The target is a tail assembly chaperone protein.

Target sequence: MTKNLTLPSGKTATIRDGKGKDLLQAQIKAKNSEEIPYALIAELCEIEGQNLVYEDILEMDLSDVIALQAEISGKFPQSLTAKA

Starting antibody Fv, with its heavy chain (HC) and light chain (LC) each numbered sequentially: VH: QVQLQQSDAELVKPGASVKISCKASGYTFTEYDMHWAKQKPEQGLEWIGYIKTKYGLAKYNEKFKGKATLTADKSSSTAYMQLNSLTSEDSAVYFCKRGYNGHWGQGTTLTVSS VL: DIQMTQSPASLSVSVGETVTITCRASENVGGEVAWYQQKQGKSPQLLVYAASNLGDGVPSRFSGSGSGTQYSLKINSLQSEDFGSYYCQHIYVDPFTFGGGTRLEIK

A model of the two together, with the target as the first chain:
């Protein structure tokens, strides 16, 4: 299931439901544990239909990144805490 | 300025196929997917689907699977919609639209008449 | 599929009046509702996106509001150029369905 979110910049993000493999991929791609949330955004989200790599997040408007983090955290707390 | 220029009106017979074009200018074609919509006077607007212009993958409203085929040509910045096995129910104005909330083409009127 | 129920289907009003058009979604659409104006023989034009943001160049007499399943477009001090048809659309989950439209006629 995918759903759309309009970001503060006016761009449309498409966000898919995640699975444990998405968290694993985020862990593999992140340089350290502090960057895992951003790598997960890149795994789960497209911006105007374009795939992201986590380095793209570093160049996004801050308000857009915050909106994406809030959406993902609110949707998948159990998938982000593997031992829940 | 963002512009979407669609091909001219078509008058065709039942059973035929038609290919409507939507040429984009004023932006980078691959930065936005191209959506398509159908409008009949008494039935309003229907979303047909979109083509991911960067990757060439299309997504369809289930209602239009088998009827519509969406493609894109990056080199000419042009999106296409082919409609197959035409019937009078396919007579409508068809629009392309940039992304989810973007600019619209001027529309292409398709008339299917025996 | 999420249905968008738009009302009224038509209105006949005078220049200077205030008009409200509503859309009800059959499920929560998270504020991802756009409003379009379509004049006779023309393509739709964006008025509002994400429930309440005005599109570029849209006069401030237009405003959008709503959340969850209920959304509205308001036109203050109606002008003669505002007559035509109005459509809502949600873009939350596919298929991205439109409301049935509201035909706004000037008395």
């Amino acid at each position: 299931m995918t759903k759309n979110l309009t970001l503060p910049s006016g761009k449309t993000a498409t966000i898919r439901d995640g699975k444990g493999k998405d968290l694993l991929q985020a862990q593999i791609k992140a340089k350290n544990s502090e960057e895992i949330p951003y790598a997960l955004i890149a795994e789960l989200c497209e911006i105007e239909g374009q795939n992201l790599v986590y380095e793209d997040i570093l160049e996004m408007d801050l308000s857009d990144v915050i909106a994406l983090q809030a959406e993902i955290s609110g949707k998948f707390p159990q998938s982000l805490t593997a031992k829940a | 300025q963002v512009q979407l220029q669609q091909s001219d009106a078509e008058l065709v017979k039942p059973g035929a196929s038609v290919k409507i074009s939507c040429k984009a200018s004023g932006y980078t074609f691959t930065e936005y997917d191209m959506h398509w919509a159908k409008q009949k006077p008494e039935q309003g607007l229907e979303w047909i689907g979109y083509i991911k212009t960067k990757y060439g993958l299309a997504k369809y409203n289930e209602k239009f699977k088998g009827k519509a085929t969406l493609t894109a040509d990056k080199s000419s910045s042009t999106a296409y919609m082919q409609l197959n096995s035409l019937t009078s129910e396919d007579s409508a104005v068809y629009f392309c639209k940039r992304g989810y909330n973007g600019h619209w083409g001027q529309g292409t009127t398709l008339t299917v008449s025996s | 599929d999420i249905q968008m129920t738009q009302s009224p289907a038509s209105l006949s009003v005078s220049v200077g009046e205030t008009v409200t058009i509503t859309c009800r979604a059959s499920e929560n659409v998270g504020g991802e509702v756009a409003w379009y104006q379509q004049k006779q023989g023309k393509s739709p034009q964006l008025l509002v996106y994400a429930a309440s943001n005005l599109g570029d160049g849209v006069p401030s007499r237009f405003s959008g509001s709503g959340s969850g399943t209920q959304y509205s477009l308001k036109i203050n001090s109606l002008q003669s150029e505002d007559f035509g048809s109005y459509y809502c659309q949600h873009i939350y989950v596919d298929p991205f369905t439109f409301g049935g439209g509201t035909r706004l006629e000037i008395k």

All structures and effects on binding described here are computed predictions, not laboratory measurements.

The first step is HC E31→S, in CDR-H1, and what it produces is essentially unaltered predicted binding. HC E31 hydrogen-bonds to target Q50 through its backbone, whereas serine only grazes target E48 and Q50. The glutamate side chain seems to contribute little in this setting. With nothing gained, the starting design remains the parent, the best design so far and the one on which the next swap is made.

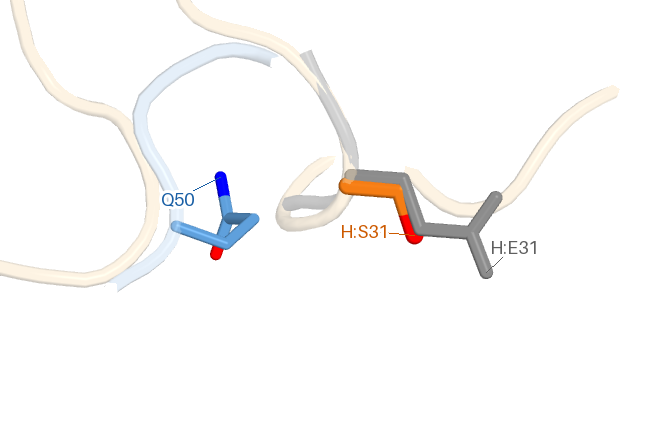
HC E31→S near target Q50, with the old side chain in gray, the new one in orange and the target in blue. Each close-up shows one of several predicted models, with close polar atoms joined by dashes; the text follows the consensus of the predictions, so the two can differ.

Carrying HC Y100→R, in CDR-H3, the modelled complex appears far less stable than the parent. The tyrosine lies against N4 and T12, both in strands of the target. With arginine, the model cannot place the binder reliably, so there are no new contacts to interpret. A flexible, charged side chain is plausibly a poor substitute for a flat ring on this surface. The parent keeps its tyrosine.

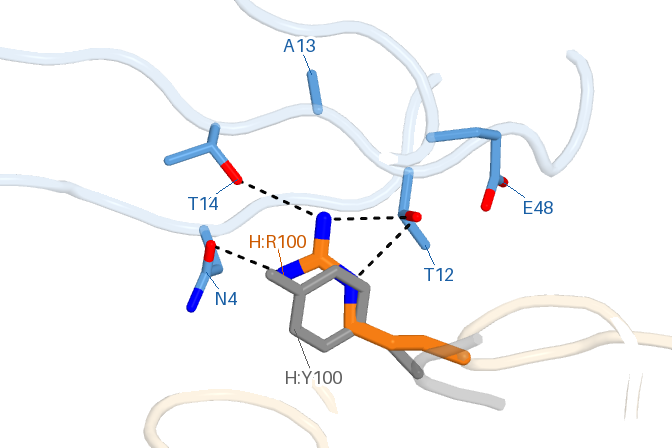
HC Y100→R with target N4, T12, A13, T14 and E48.

Should HC Y100→N be adopted, the target is expected to be held far more weakly. Again no dependable binding arrangement emerges, and the swap is dropped. Asparagine is neutral, so added charge cannot be the whole explanation at this position. It can form hydrogen bonds, but offers much less surface than tyrosine to cover target N4 and T12.

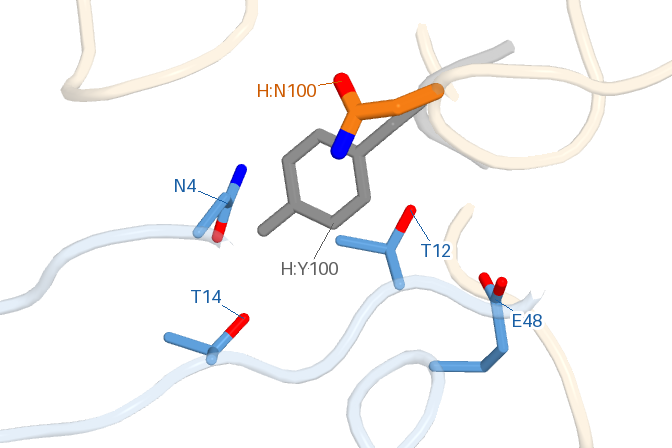
HC Y100→N with target N4, T12, T14 and E48.

In the next step, HC Y100→S renders the binder far less sticky toward the target in the prediction. The binder's placement is once more uncertain. Serine retains a hydroxyl, but holds it close to the backbone, with no ring to rest on target N4 and T12. A hydroxyl alone appears insufficient, and the parent is unchanged.

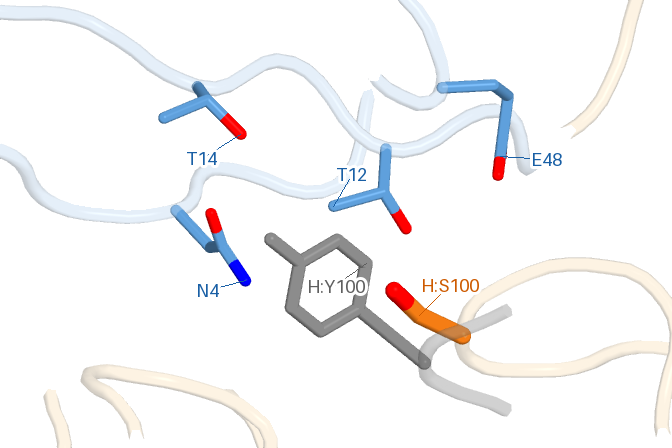
HC Y100→S with target N4, T12, T14 and E48.

The binder is next altered by HC D33→A, in CDR-H1, and its predicted grip on the target is tightened. The aspartate only brushes target loop residues E48 and G49, while alanine forms a backbone-to-backbone hydrogen bond with E48. Nearby, HC T53 gains a hydrogen bond to target Q50, and HC Y100 gains one to target T14 and another, through its backbone, to target E48. Two bonds are lost: from the HC E31 backbone to target Q50, and from HC K52 to the backbone of target G49.

A likely reading is that removing a negative charge beside target E48, and shrinking the side chain, lets the two backbones meet. A side chain can thus help by getting out of the way. This variant becomes the parent.

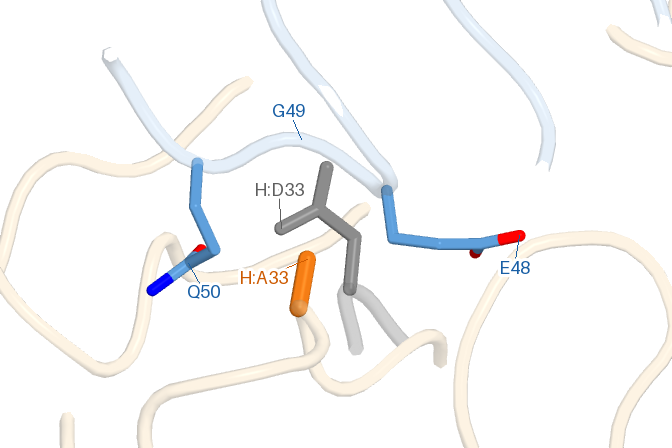
HC D33→A with target E48, G49 and Q50.

Of the new parent and its HC T53→L variant, the better predicted binder is the parent. This CDR-H2 threonine hydrogen-bonds to target Q50 through both its backbone and its side chain. Leucine makes no lasting contact, and HC Y100 and LC I91 also lose their packing against target E48 and T12, respectively. A glutamine amide offers polar partners that leucine's hydrocarbon cannot use, which probably explains the local loss. Threonine stays.

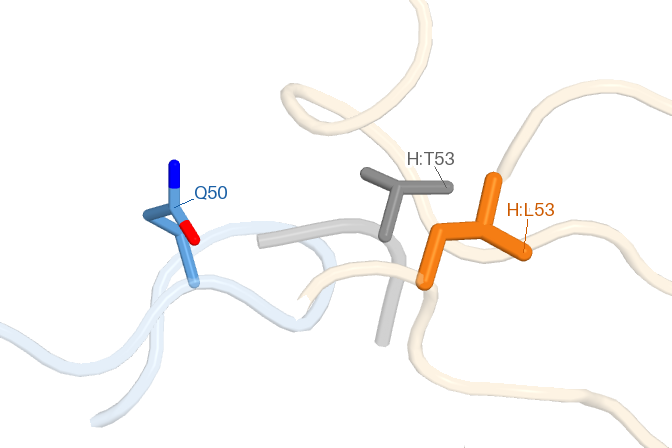
HC T53→L with target Q50.

What HC K52→H produces, also in CDR-H2, is much weaker predicted binding. Lysine forms a salt bridge with target E46 and a hydrogen bond with target N51. Histidine instead rests against target G49 and bonds to its backbone. Being shorter and mostly uncharged at neutral pH, it presumably cannot replace the ion pair, and its new contacts do not compensate. The swap is discarded.

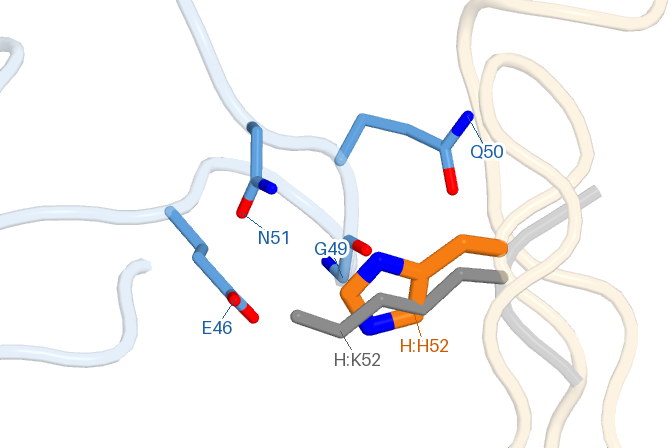
HC K52→H with target E46, G49, Q50 and N51.

With HC Y50→R in CDR-H2, the computed complex appears less stable than the parent. The tyrosine makes only glancing contact with target E46 and G49, and arginine makes no persistent contact at all. Placing a positive charge near an acidic residue does not guarantee a salt bridge. Such light contacts do not really explain the decline, though the ring might support its neighbours in the binder. Tyrosine is retained.

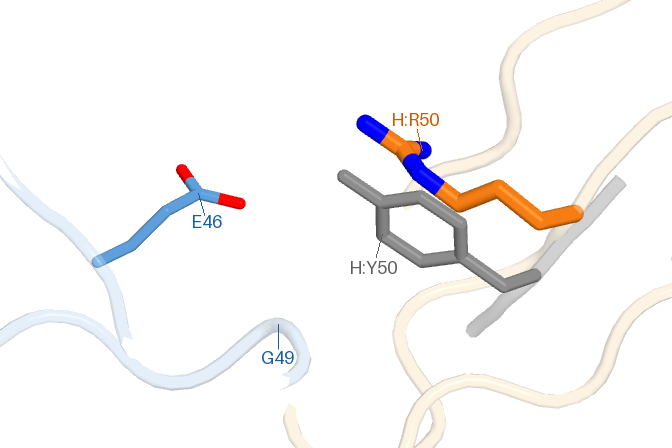
HC Y50→R with target E46 and G49.

If HC Y100→K is adopted, the model has the target held far more weakly. In the current parent, this tyrosine lies against target N4, T12 and E48, hydrogen-bonds to T14, and bonds through its backbone to E48. Lysine could in principle pair with that glutamate, yet it yields no trustworthy placement of the binder. As with arginine, length and charge seem unable to stand in for the ring, and the parent stands.

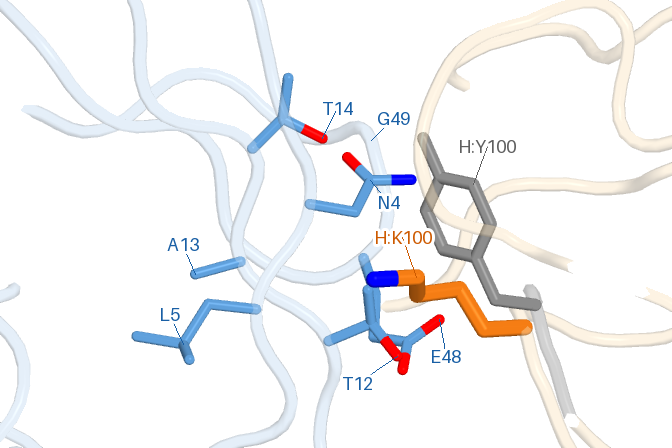
HC Y100→K, laid onto the parent's pose, with target N4, L5, T12, A13, T14, E48 and G49.

On the light chain, LC V93→P in CDR-L3 makes the binder less sticky toward the target, as modelled. Valine sits against target K3, whose long side chain offers a hydrocarbon surface. Proline gives this up and only skims target T2. Neighbouring LC Y92 gains a backbone hydrogen bond to target N4, but that apparently does not offset the lost packing or proline's constraint on the loop. Valine is kept.

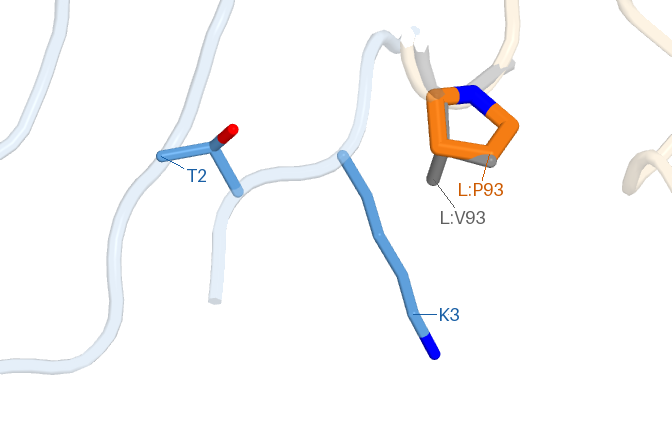
LC V93→P with target T2 and K3.

Next the binder is altered by HC Y55→K, in CDR-H2, and its computed grip is tightened. The tyrosine rests against target N51, whereas lysine hardly reaches that residue, so direct contacts do not account for the gain. One possibility is that positive charge suits the surroundings, since this stretch of the target includes E46 and E48, although no salt bridge from the new lysine is seen. This variant becomes the parent.

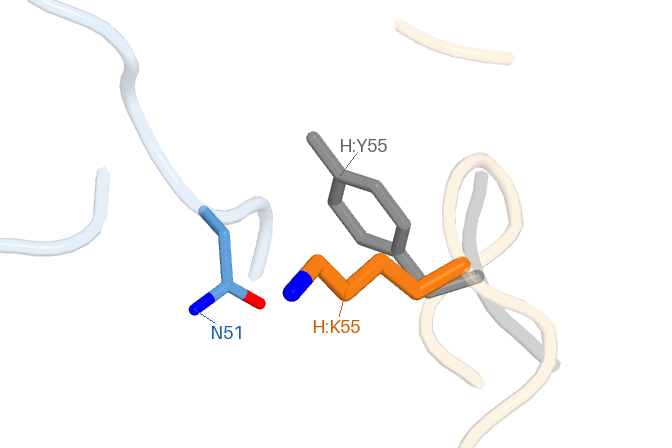
HC Y55→K with target N51.

Between this parent and the HC Y32→T variant, the stronger predicted binder is the parent. In CDR-H1, both tyrosine and threonine lie against target E48. With threonine, however, neighbouring HC E31 loses a salt bridge to target K11 that is present in the current parent. The larger ring may cover E48 better and help position the loop. The swap is not carried forward.

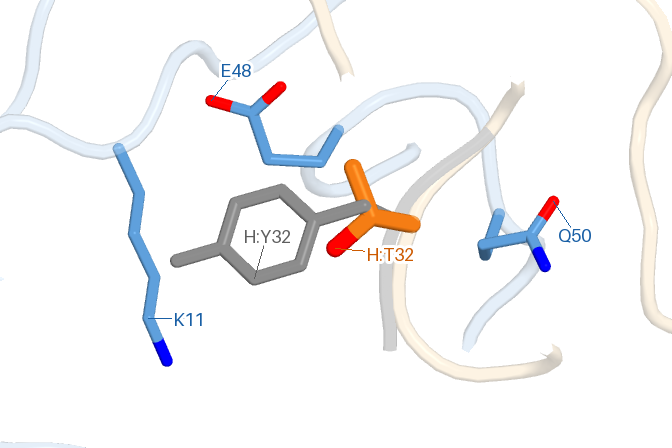
HC Y32→T with target K11, E48 and Q50.

At the same position, HC Y32→P produces far weaker predicted binding. Packing against target E48 gives way to a backbone hydrogen bond with target Q50, and the salt bridge from HC E31 to target K11 again disappears. Proline both removes the aromatic ring and restricts the backbone, which may explain why it costs more than threonine. The parent keeps HC Y32.

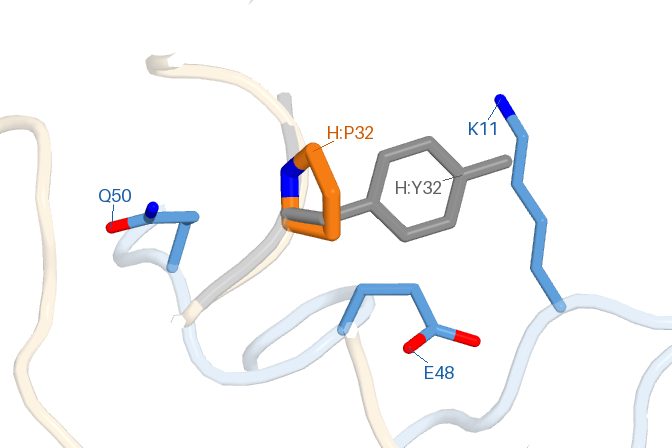
HC Y32→P with target K11, E48 and Q50.

Carrying HC A33→E, the predicted complex appears much less stable than the parent. Alanine lies against target G49 and bonds backbone to backbone with target E48. Glutamate touches both residues and bonds to the G49 backbone, but forfeits the bond to E48. Also lost are the HC E31 salt bridge to target K11, the HC K52 bond to target N51 and the HC T53 backbone bond to target Q50.

Both acidic residues tried at HC 33 therefore trail alanine. Crowding and repulsion from target E48 are each plausible causes, and these swaps do not separate them. Alanine stays.

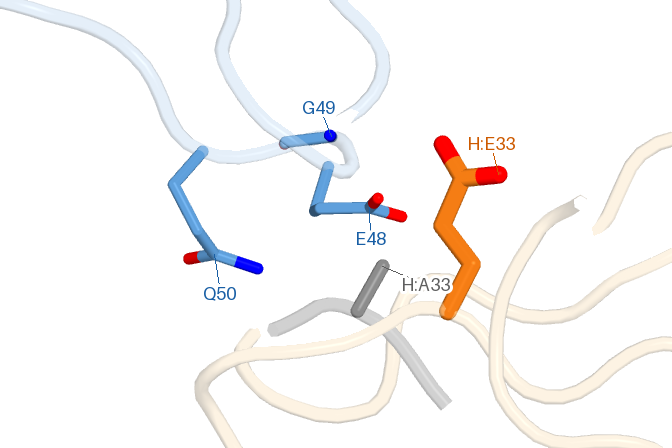
HC A33→E with target E48, G49 and Q50.

Should HC Y100→L be adopted, the target is predicted to be held more weakly. Leucine keeps the packing against target T12, but loses tyrosine's contacts with N4, T14 and E48. New hydrogen bonds run from the HC Y32 backbone to target Q50 and from HC N101 to target T12, while the HC E31 salt bridge and the HC T53 backbone bond to target Q50 are lost. The decline is milder than with arginine, asparagine, serine or lysine, suggesting that nonpolar bulk does part of tyrosine's job. The parent is retained.

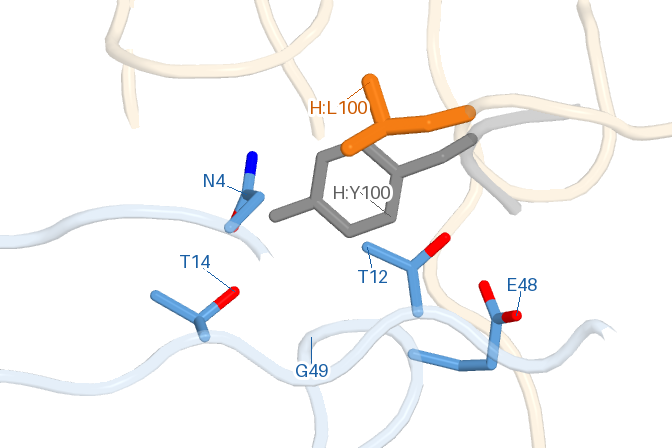
HC Y100→L with target N4, T12, T14, E48 and G49.

The best design overall carries HC D33→A and HC Y55→K. It is predicted to bind far better than the starting design, with a confidently modelled interface.

Final sequence: VH: QVQLQQSDAELVKPGASVKISCKASGYTFTEYAMHWAKQKPEQGLEWIGYIKTKKGLAKYNEKFKGKATLTADKSSSTAYMQLNSLTSEDSAVYFCKRGYNGHWGQGTTLTVSS VL: DIQMTQSPASLSVSVGETVTITCRASENVGGEVAWYQQKQGKSPQLLVYAASNLGDGVPSRFSGSGSGTQYSLKINSLQSEDFGSYYCQHIYVDPFTFGGGTRLEIK

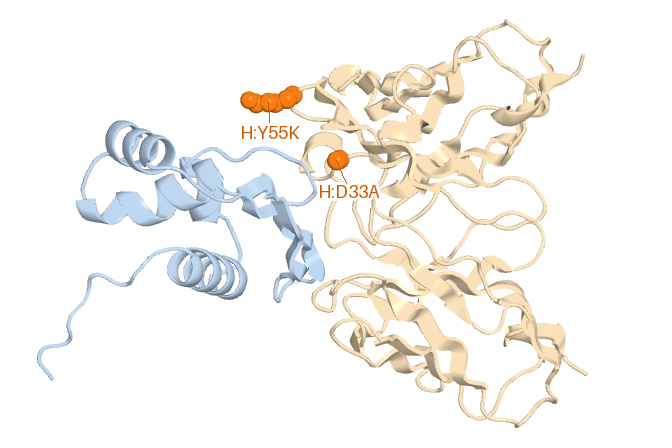
The whole final complex, with the target in pale blue, the binder in pale orange and the side chains that differ from the start as orange spheres.

The predictions favor a binder that spans the target's strands and its loop from E48 to N51. Tyrosine at HC 100 links these two surfaces and outperforms every replacement tried. Along the loop and adjoining E46, the model prefers small, neutral alanine at HC 33, tyrosines at HC 32 and HC 50, lysine at HC 52 for the salt bridge, and threonine at HC 53 to bond with target Q50. Lysine is favored over tyrosine at HC 55, for uncertain reasons.

On the light chain, valine at LC 93 is preferred to proline against target K3. LC E32, Y49, A50, I91 and Y92 also contact the strands, chiefly at target N4 and T6, but their side-chain preferences are untested. The predictions argue against small polar or positively charged residues at HC 100, acidic residues at HC 33, proline at HC 32 or LC 93, and swaps that give up the polar contacts of HC 52 and HC 53.